The target is the phage gp6-like head-tail connector protein from Limosilactobacillus.

Target sequence: MIDTQSMLDELCLDATDETTQLITDLLSQSESIIRDSVDKTKSIASYEQDPIFIRAAKTLCTQLYYDRTLTGGMSLGLQMMINHLKGEVGADGYKPNSTV

Starting nanobody, numbered sequentially along the chain: QVQLVESGGALVQPGGSLRLSCAASGFTLSNSLIRWYRQAPGKEREWVAGILGLKGFTSYEDSVEGRFTISRDDARNTVYLQMNSLKPEDTAVYYCTKLSFELEDGEGYDYWGQGTQVTVSS

Here is the predicted structure of the unmutated complex.
Amino acid sequence: MIDTQSMLDELCLDATDETTQLITDLLSQSESIIRDSVDKTKSIASYEQDPIFIRAAKTLCTQLYYDRTLTGGMSLGLQMMINHLKGEVGADGYKPNSTV
Amino acid sequence: QVQLVESGGALVQPGGSLRLSCAASGFTLSNSLIRWYRQAPGKEREWVAGILGLKGFTSYEDSVEGRFTISRDDARNTVYLQMNSLKPEDTAVYYCTKLSFELEDGEGYDYWGQGTQVTVSS
């Protein structure tokens, strides 16, 4: 689990019961979305060792904080980080005929 | 094989109500961003409402907030748009979309259904 206080600090938010709960929920949702986009068979914990995963989750959390349903779309940087993480999974355990 | 099928569109009188359904297949709703858009004849497509993830974070376009409610049923893998206090301005084809967080041909894409017609007329 990414540290909620670290995310509050990045967003320049005071820690209250409301902001802490909101950011915790958005971070959890962001981690789940990114894991599912990369390889839904892996645990969140296994990805939390990868600094690119951490940065992607925080980036998505930031976007969701300001635009709860991404009406402005997902950023290119976030998409590139997800694509990078997919490449790491492929390189680690890739079988030539397994994925797209 | 992501697919979205909208249904429930009808002709209704002003002040009436409708519930639209968006049946999803090929993915689960719990980690997905689902949005409703609408397009009136001769106008550009506009965002109406969205629902995100297991916690059910929602947001609404200003003109429908308080009248429309987006929800979902994870067991049926279906998203709903409850539309109350309908106005002639709400007349449009309503589309359900899923935002892809993956790159497809180097870009992220929405997957779109075929749409369902809502007509509000006296």
């Amino acid at each position: 689990m990414i540290d909620t206080q670290s995310m509050l600090d990045e967003l320049c938010l005071d820690a209250t019961d409301e902001t802490t709960q909101l950011i915790t929920d958005l971070l959890s949702q962001s981690e789940s979305i990114i894991r599912d986009s990369v390889d839904k068979t892996k645990s969140i914990a296994s990805y939390e060792q990868d600094p690119i995963f951490i940065r992607a989750a925080k980036t998505l959390c930031t976007q969701l904080y300001y635009d709860r349903t991404l009406t402005g779309g997902m950023s290119l940087g976030l998409q590139m980080m997800i694509n990078h993480l997919k490449g790491e999974v492929g390189a680690d355990g890739y079988k030539p005929n397994s994925t797209v | 094989q992501v697919q979205l099928v909208e249904s429930g569109g009808a002709l209704v009188q002003p002040g009436g109500s409708l519930r639209l359904s968006c049946a999803a297949s090929g993915f689960t709703l719990s980690n997905s961003l689902i949005r409703w858009y609408r397009q009136a004849p001769g106008k550009e497509r506009e965002w109406v409402a969205g629902i995100l993830g297991l916690k059910g974070f929602t947001s609404y376009e200003d003109s429908v907030e308080g009248r429309f409610t987006i929800s979902r049923d994870d067991a049926r893998n279906t998203v709903y748009l409850q539309m109350n206090s309908l106005k002639p301005e709400d007349t449009a084809v309503y589309y359900c979309t899923k935002l892809s967080f993956e790159l497809e041909d180097g870009e992220g894409y929405d997957y779109w259904g075929q749409g369902t017609q809502v007509t509000v007329s006296s």

Every structure and binding effect described here is a computational prediction, not a measurement.

Round 1. For the binder in complex with the target, the L33I, K55L, S100D variant is predicted to be strongly affinity-enhancing. In CDR2, K55 rests only against target D25, whereas L55 also reaches L26 and Q29 and makes a backbone hydrogen bond to Q29. In CDR1, binder I33 keeps target T69 and L70 and adds the target's own I33. D100 in CDR3 only grazes target M74, as serine does. Broader nonpolar contact plausibly helps, though no replacement is tested alone. This variant becomes the baseline.

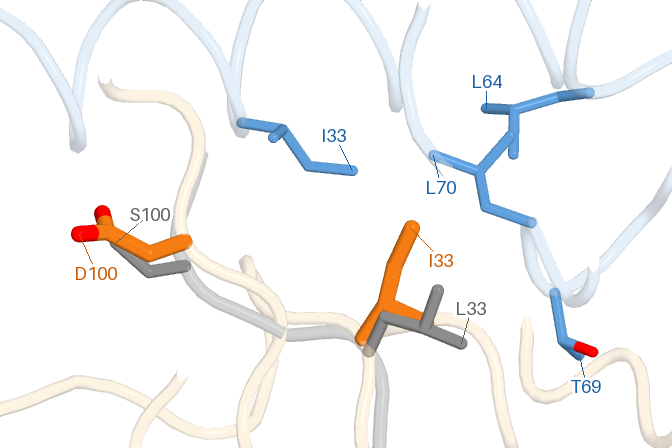
L33I and S100D, with old side chains in gray, new ones in orange, and target I33, L64, T69 and L70 in blue. These views use one predicted model apiece and draw its polar contacts as dashes; some don't hold up in repeat predictions, and the text doesn't count them.

Round 2. Scored N31Q, I33N, L54Y, F101E. Predicted verdict: a large loss. The variant has no reliable modelled placement. In the baseline, F101 of CDR3 sits among target I33, S37, L60, M74 and I82. A charge in that mostly hydrophobic patch is a likely cost, as is a polar residue at binder position 33. The baseline stays.

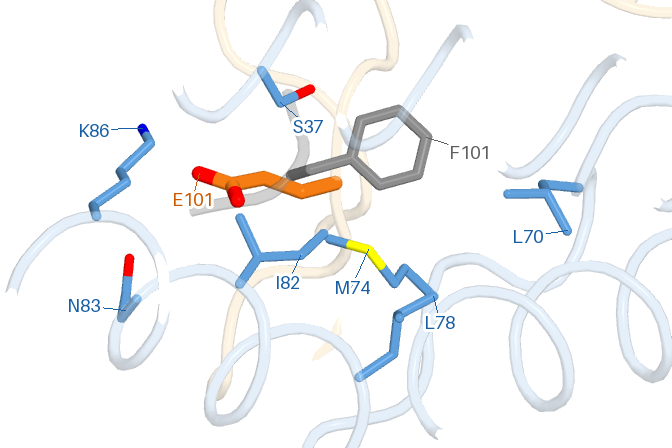
F101E laid onto the earlier design's pose, near target S37, M74, L78 and I82.

Round 3. Assessed L54H, L55W, F57K; the binder is predicted to fall far below the baseline. No dependable complex emerges. Tryptophan may be too bulky where L55 meets target D25, L26 and Q29, and lysine would put a positive charge where F57 lies against target L22 and R68. None is kept.

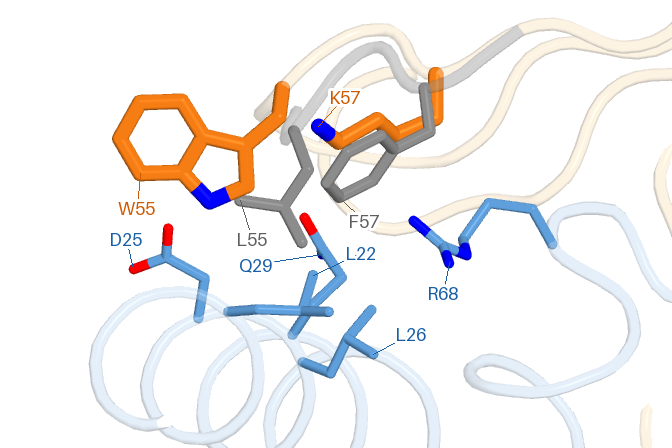
L55W and F57K with target L22, D25, L26, Q29 and R68.

Round 4. Entry N31S, S32K, L52F, T58H — predicted effect: strongly unfavorable for binding. The docking is too uncertain to read new contacts. Baseline L52 fits against target Q29 and L64, while binder S32 and T58 just brush the target. Larger side chains at all three sites could crowd the interface. The set is dropped.

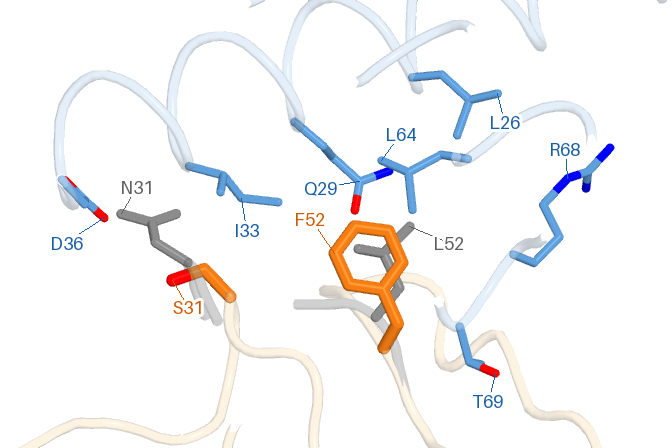
L52F and N31S with target Q29, D36, L64 and R68.

Round 5. In complex with the target, the S30N, N31S, L55G, E104D variant is predicted to be strongly affinity-reducing. S31 preserves the hydrogen bond to target D36, and D104 is peripheral. However, position 30 loses its backbone hydrogen bond to target Q29, and G55 gives up leucine's hold on target D25, L26 and Q29. A looser grip on this helix may explain the drop. The baseline is unchanged.

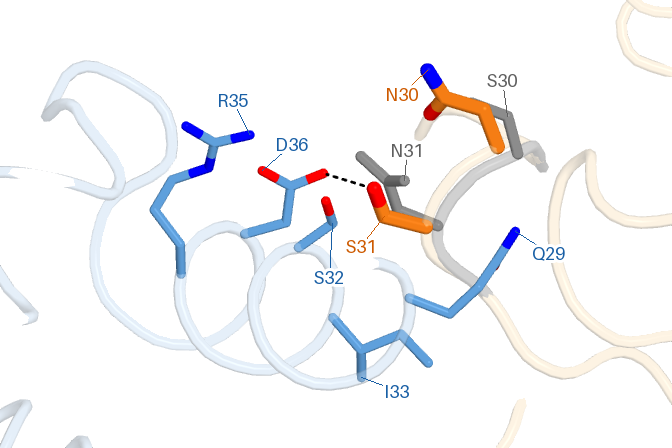
N31S and S30N with target Q29, S32 and D36.

Round 6. Scored N31E, F57D, S59I. Predicted verdict: a large loss. With no trustworthy pose, the reasoning rests on the old contacts. N31 hydrogen-bonds to target D36, which could repel a glutamate, and aspartate lacks the ring that F57 lays against target L22 and R68. Nothing carries forward.

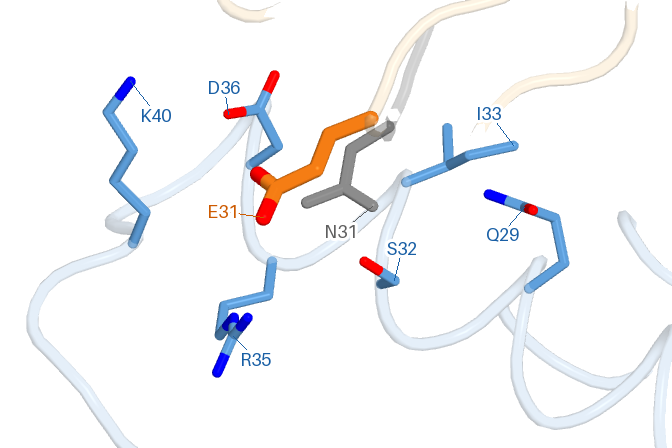
N31E with target Q29, S32, D36 and K40.

Round 7. Assessed S32A, F57Y, L103A; the binder is expected to perform like the baseline. Y57 meets target L22 and R68 just as phenylalanine does, and A32 remains marginal. In CDR3, A103 keeps target Q79 and trades packing against N83 for a backbone hydrogen bond. The interface changes little, and the baseline is retained.

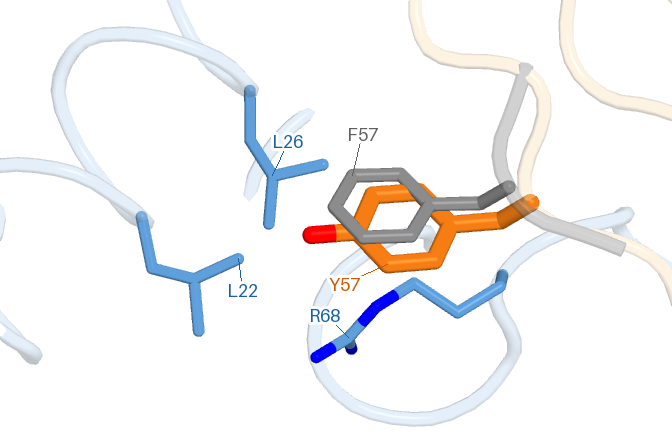
F57Y with target L22, L26 and R68.

Round 8. Entry L54I, L55G, L103I — predicted effect: strongly unfavorable for binding. I103 holds target Q79 and N83 as leucine does, which points to CDR2 as the problem. G55 has no lasting contact, and I54 only skims target Q29, so both backbone hydrogen bonds from this pair disappear. The variant is set aside.

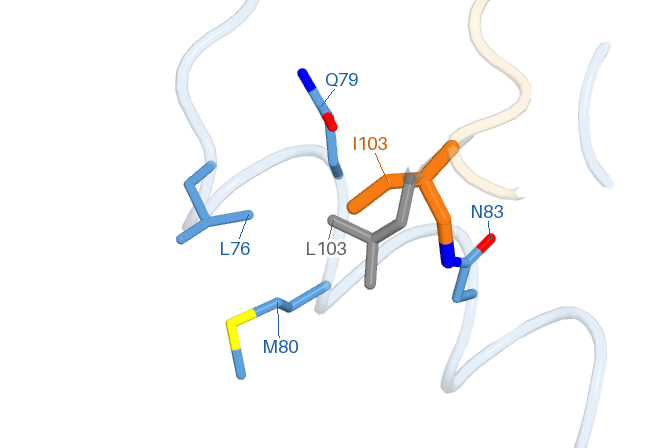
L103I with target L76, Q79, M80 and N83.

Round 9. For the complex, the I33H, G50Q, E102N variant is computed to be strongly affinity-reducing. Its binding mode is unresolved. Histidine brings a polar ring to a site lined by target I33, T69 and L70, glutamine adds bulk near target T69, and asparagine cannot reproduce E102's salt bridge to target K86. Any of these could contribute, and none is adopted.

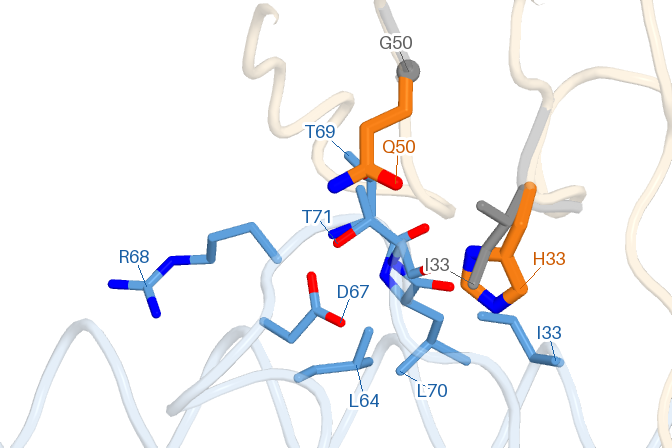
I33H and G50Q laid onto the earlier design's pose, near target I33, T69, L70 and T71.

Round 10. Scored L55G, L103S, D105G. Predicted verdict: a large loss. G55 again lets go of target D25, L26 and Q29, and S103 leaves target Q79 and N83. Position 105 has no stable contact before or after. Removing two leucines from the interface is the likeliest cause. The baseline stands.

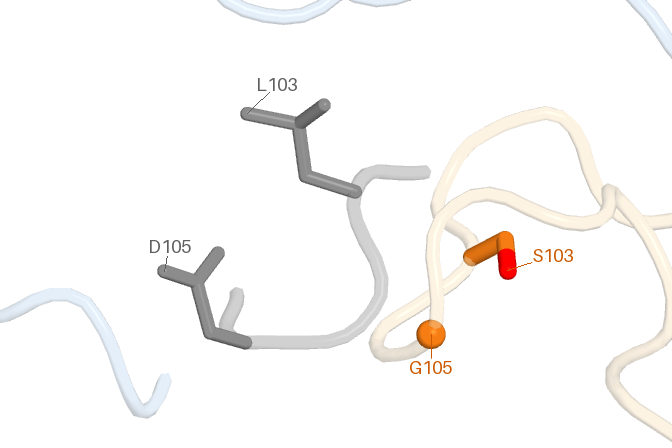
L103S and D105G, with the old binder laid onto the new pose and no target residue close enough to draw.

Round 11. Assessed I33L, F57Y, E102G; the binder is predicted to outperform the baseline. G102 gives up the salt bridge to target K86, but binder D100 now forms one there and hydrogen-bonds to target S37. Binder N31 adds a hydrogen bond to target S32. These gains may outweigh L33 losing target I33 and Y57 losing target L22. All three replacements enter the baseline.

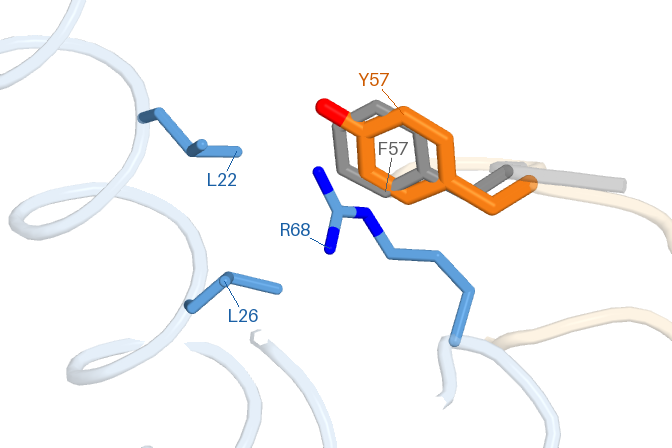
F57Y beside target L22, L26 and R68.

Round 12. Entry N31T, L55G, L99F — predicted effect: strongly unfavorable for binding. F99 in CDR3 extends leucine's contact with target M74 to L70, but the pose shifts. G55 disengages, T31 keeps only the hydrogen bond to target D36, and binder D100 loses its hydrogen bond to target S37 and its salt bridge to K86. The added packing apparently cannot cover these losses. The round 11 baseline stays.

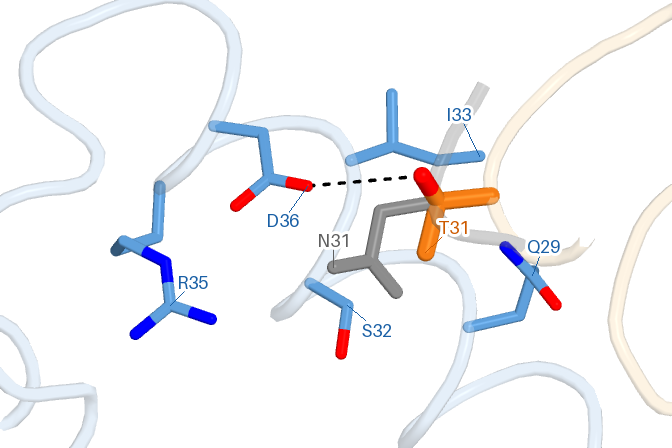
N31T with target Q29, S32 and D36.

Round 13. Bound to the target, the L54I, L55G, G108L variant is predicted to be affinity-reducing. Where L54 offers only a backbone hydrogen bond to target Q29, I54 also lies against D25, S28 and Q29, perhaps partly making up for the missing L55 side chain. L108 newly reaches target M74. Meanwhile, binder N31 trades its hydrogen bonds to target S32 and D36 for a backbone bond to Q29, and binder S30 loses its own bond to Q29. The set is not kept.

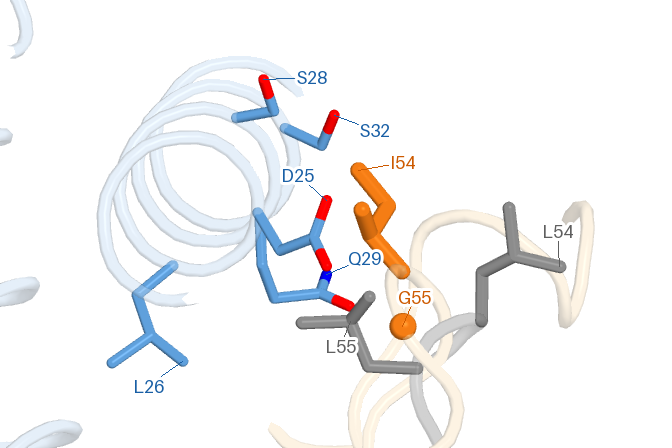
L54I and L55G with target D25, L26, S28 and Q29.

Round 14. Scored I51L, Y57E, Y109H. Predicted verdict: a large loss. E57 stays against target R68 and adds a salt bridge, while positions 51 and 109 remain at or beyond the edge of the interface. Binder N31 loses both hydrogen bonds, and S59 its packing against target T69. A charge pair may be a poor substitute for an aromatic ring here, though Y57E is not isolated. The baseline holds.

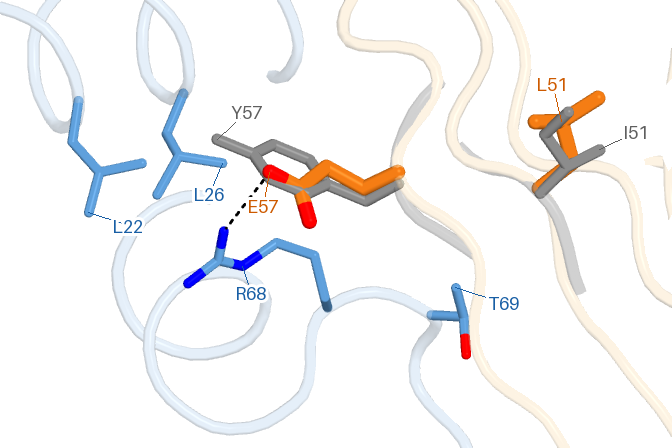
Y57E and I51L with target L22, L26, R68 and T69.

Round 15. Assessed N31F, R35V, D100Q; the binder is predicted to underperform the baseline by a wide margin. F31 touches target S32 without asparagine's hydrogen bonds, and V35 cannot make arginine's bond to the backbone of target L70. Q100 merely rests against target S37, without the salt bridge to K86. Losing three polar anchors together probably accounts for the result. All are discarded.

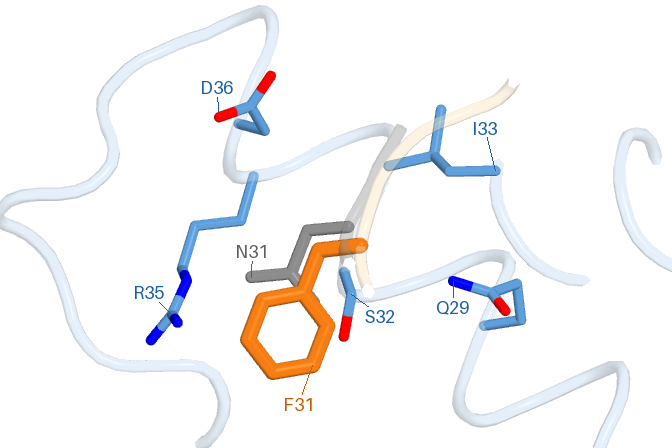
N31F with target Q29, S32, I33 and D36.

Round 16. Entry G53Y, L54H, L99R, D100S — predicted effect: unfavorable for binding. Y53 finds no stable partner, and positions 54 and 55 lose their backbone hydrogen bonds to target Q29. R99 largely withdraws from target M74, a nonpolar neighbor presumably better suited to leucine, and S100 drops the links to target S37 and K86. A few new hydrogen bonds elsewhere seem insufficient, and the baseline remains.

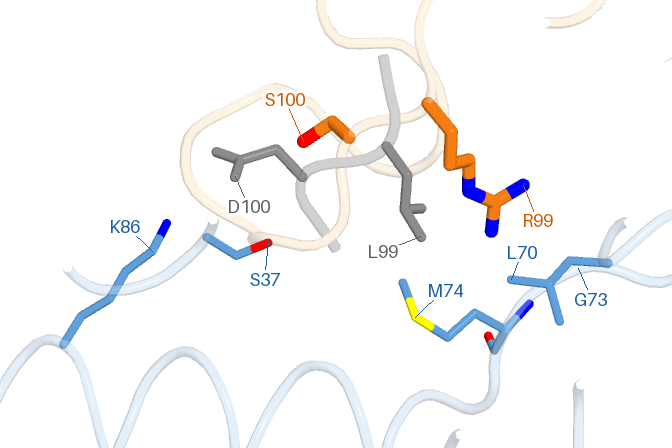
D100S and L99R with target S37, L70, M74 and K86.

Round 17. For the binder on its target, the N31L, Y57Q, L103Y variant is predicted to be strongly affinity-reducing. No convincing arrangement is found, so the cause is uncertain. Leucine cannot make N31's side-chain hydrogen bonds to target S32 and D36, and glutamine removes the ring beside target R68. Position 103 has only faint contacts to begin with. The baseline is unchanged.

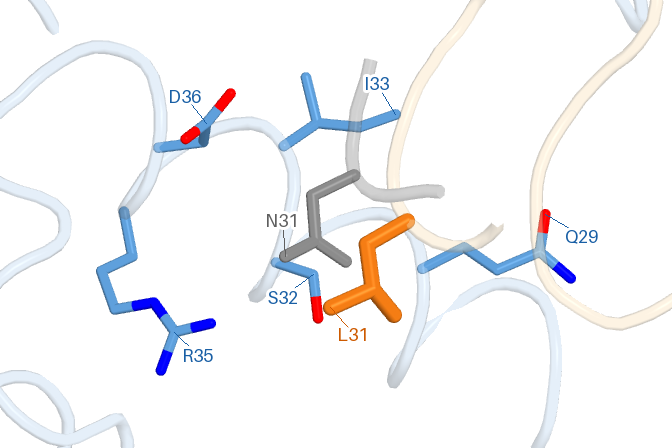
N31L with target Q29, S32 and D36.

Round 18. Scored N31T, L54I, L55G, L99F. Predicted verdict: a gain. The pose shifts, and I54 settles against target D25, S28 and Q29 while G55 hardly contacts the helix. T31 exchanges the bonds to target S32 and D36 for a backbone hydrogen bond to Q29, and F99 spans target I33, L70 and M74. Binder G53 and Y57 gain hydrogen bonds to target Q29 and D25, respectively, although D100 loses its salt bridge.

This variant differs from round 12 only by L54I, so that replacement turns a large predicted loss into a gain in this background. Isoleucine appears to take over the packing role of L55. Yet L54I with L55G loses in rounds 8 and 13, so the benefit seems to depend on the accompanying residues. All four replacements are kept.

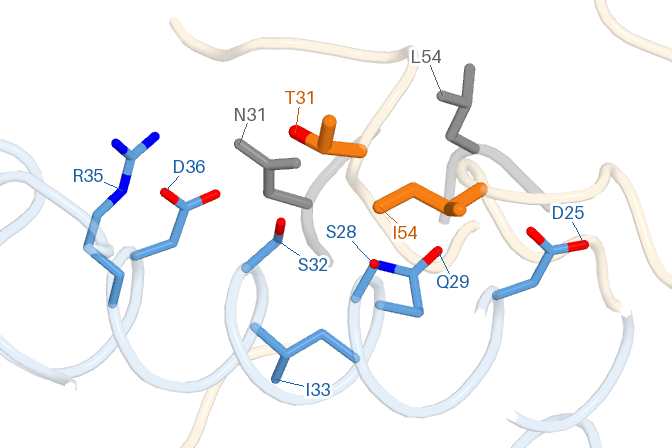
N31T and L54I with target D25, S28, Q29, S32 and D36.

The round 18 design is the best overall, with predicted binding far better than the start and a confidently modelled interface. It carries N31T, L54I, K55G, F57Y, L99F, S100D and E102G.

Final sequence: QVQLVESGGALVQPGGSLRLSCAASGFTLSTSLIRWYRQAPGKEREWVAGILGIGGYTSYEDSVEGRFTISRDDARNTVYLQMNSLKPEDTAVYYCTKFDFGLEDGEGYDYWGQGTQVTVSS

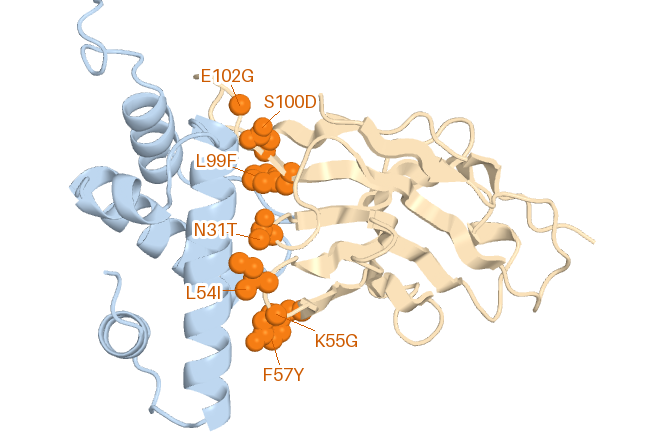
The whole final complex, with the target in pale blue, the binder in pale orange and side chains that differ from the start as orange spheres.

The predictions favor a binder that covers the target's hydrophobic patch with large nonpolar side chains from CDR3. F101 meets target I33, L60, M74, L78 and I82, and F99 extends the coverage to L70. At the rim, target S37 and K86 take polar partners, supplied by D100 and the backbone of binder positions 101 and 102. A salt bridge to K86 appears dispensable.

Along target D25 to Q29, the predictions favor a branched aliphatic side chain from CDR2, either L55 or, alongside T31 and F99, I54. Backbone hydrogen bonds to target Q29 accompany both arrangements. Every retained design also has a small polar residue at binder position 31, leucine at 52 and an aromatic ring at 57 against target R68. The target loop from T69 to T71 is held by packing from binder L33 and W47 and hydrogen bonds from binder R35 and S59.

The predictions disfavor variants that put a charge at binder position 57, 99 or 101, a polar residue at 33 or a larger one at 31, or that remove L55 without replacing its contacts. These replacements all come in groups, so they are warnings about combinations more than rules for single positions.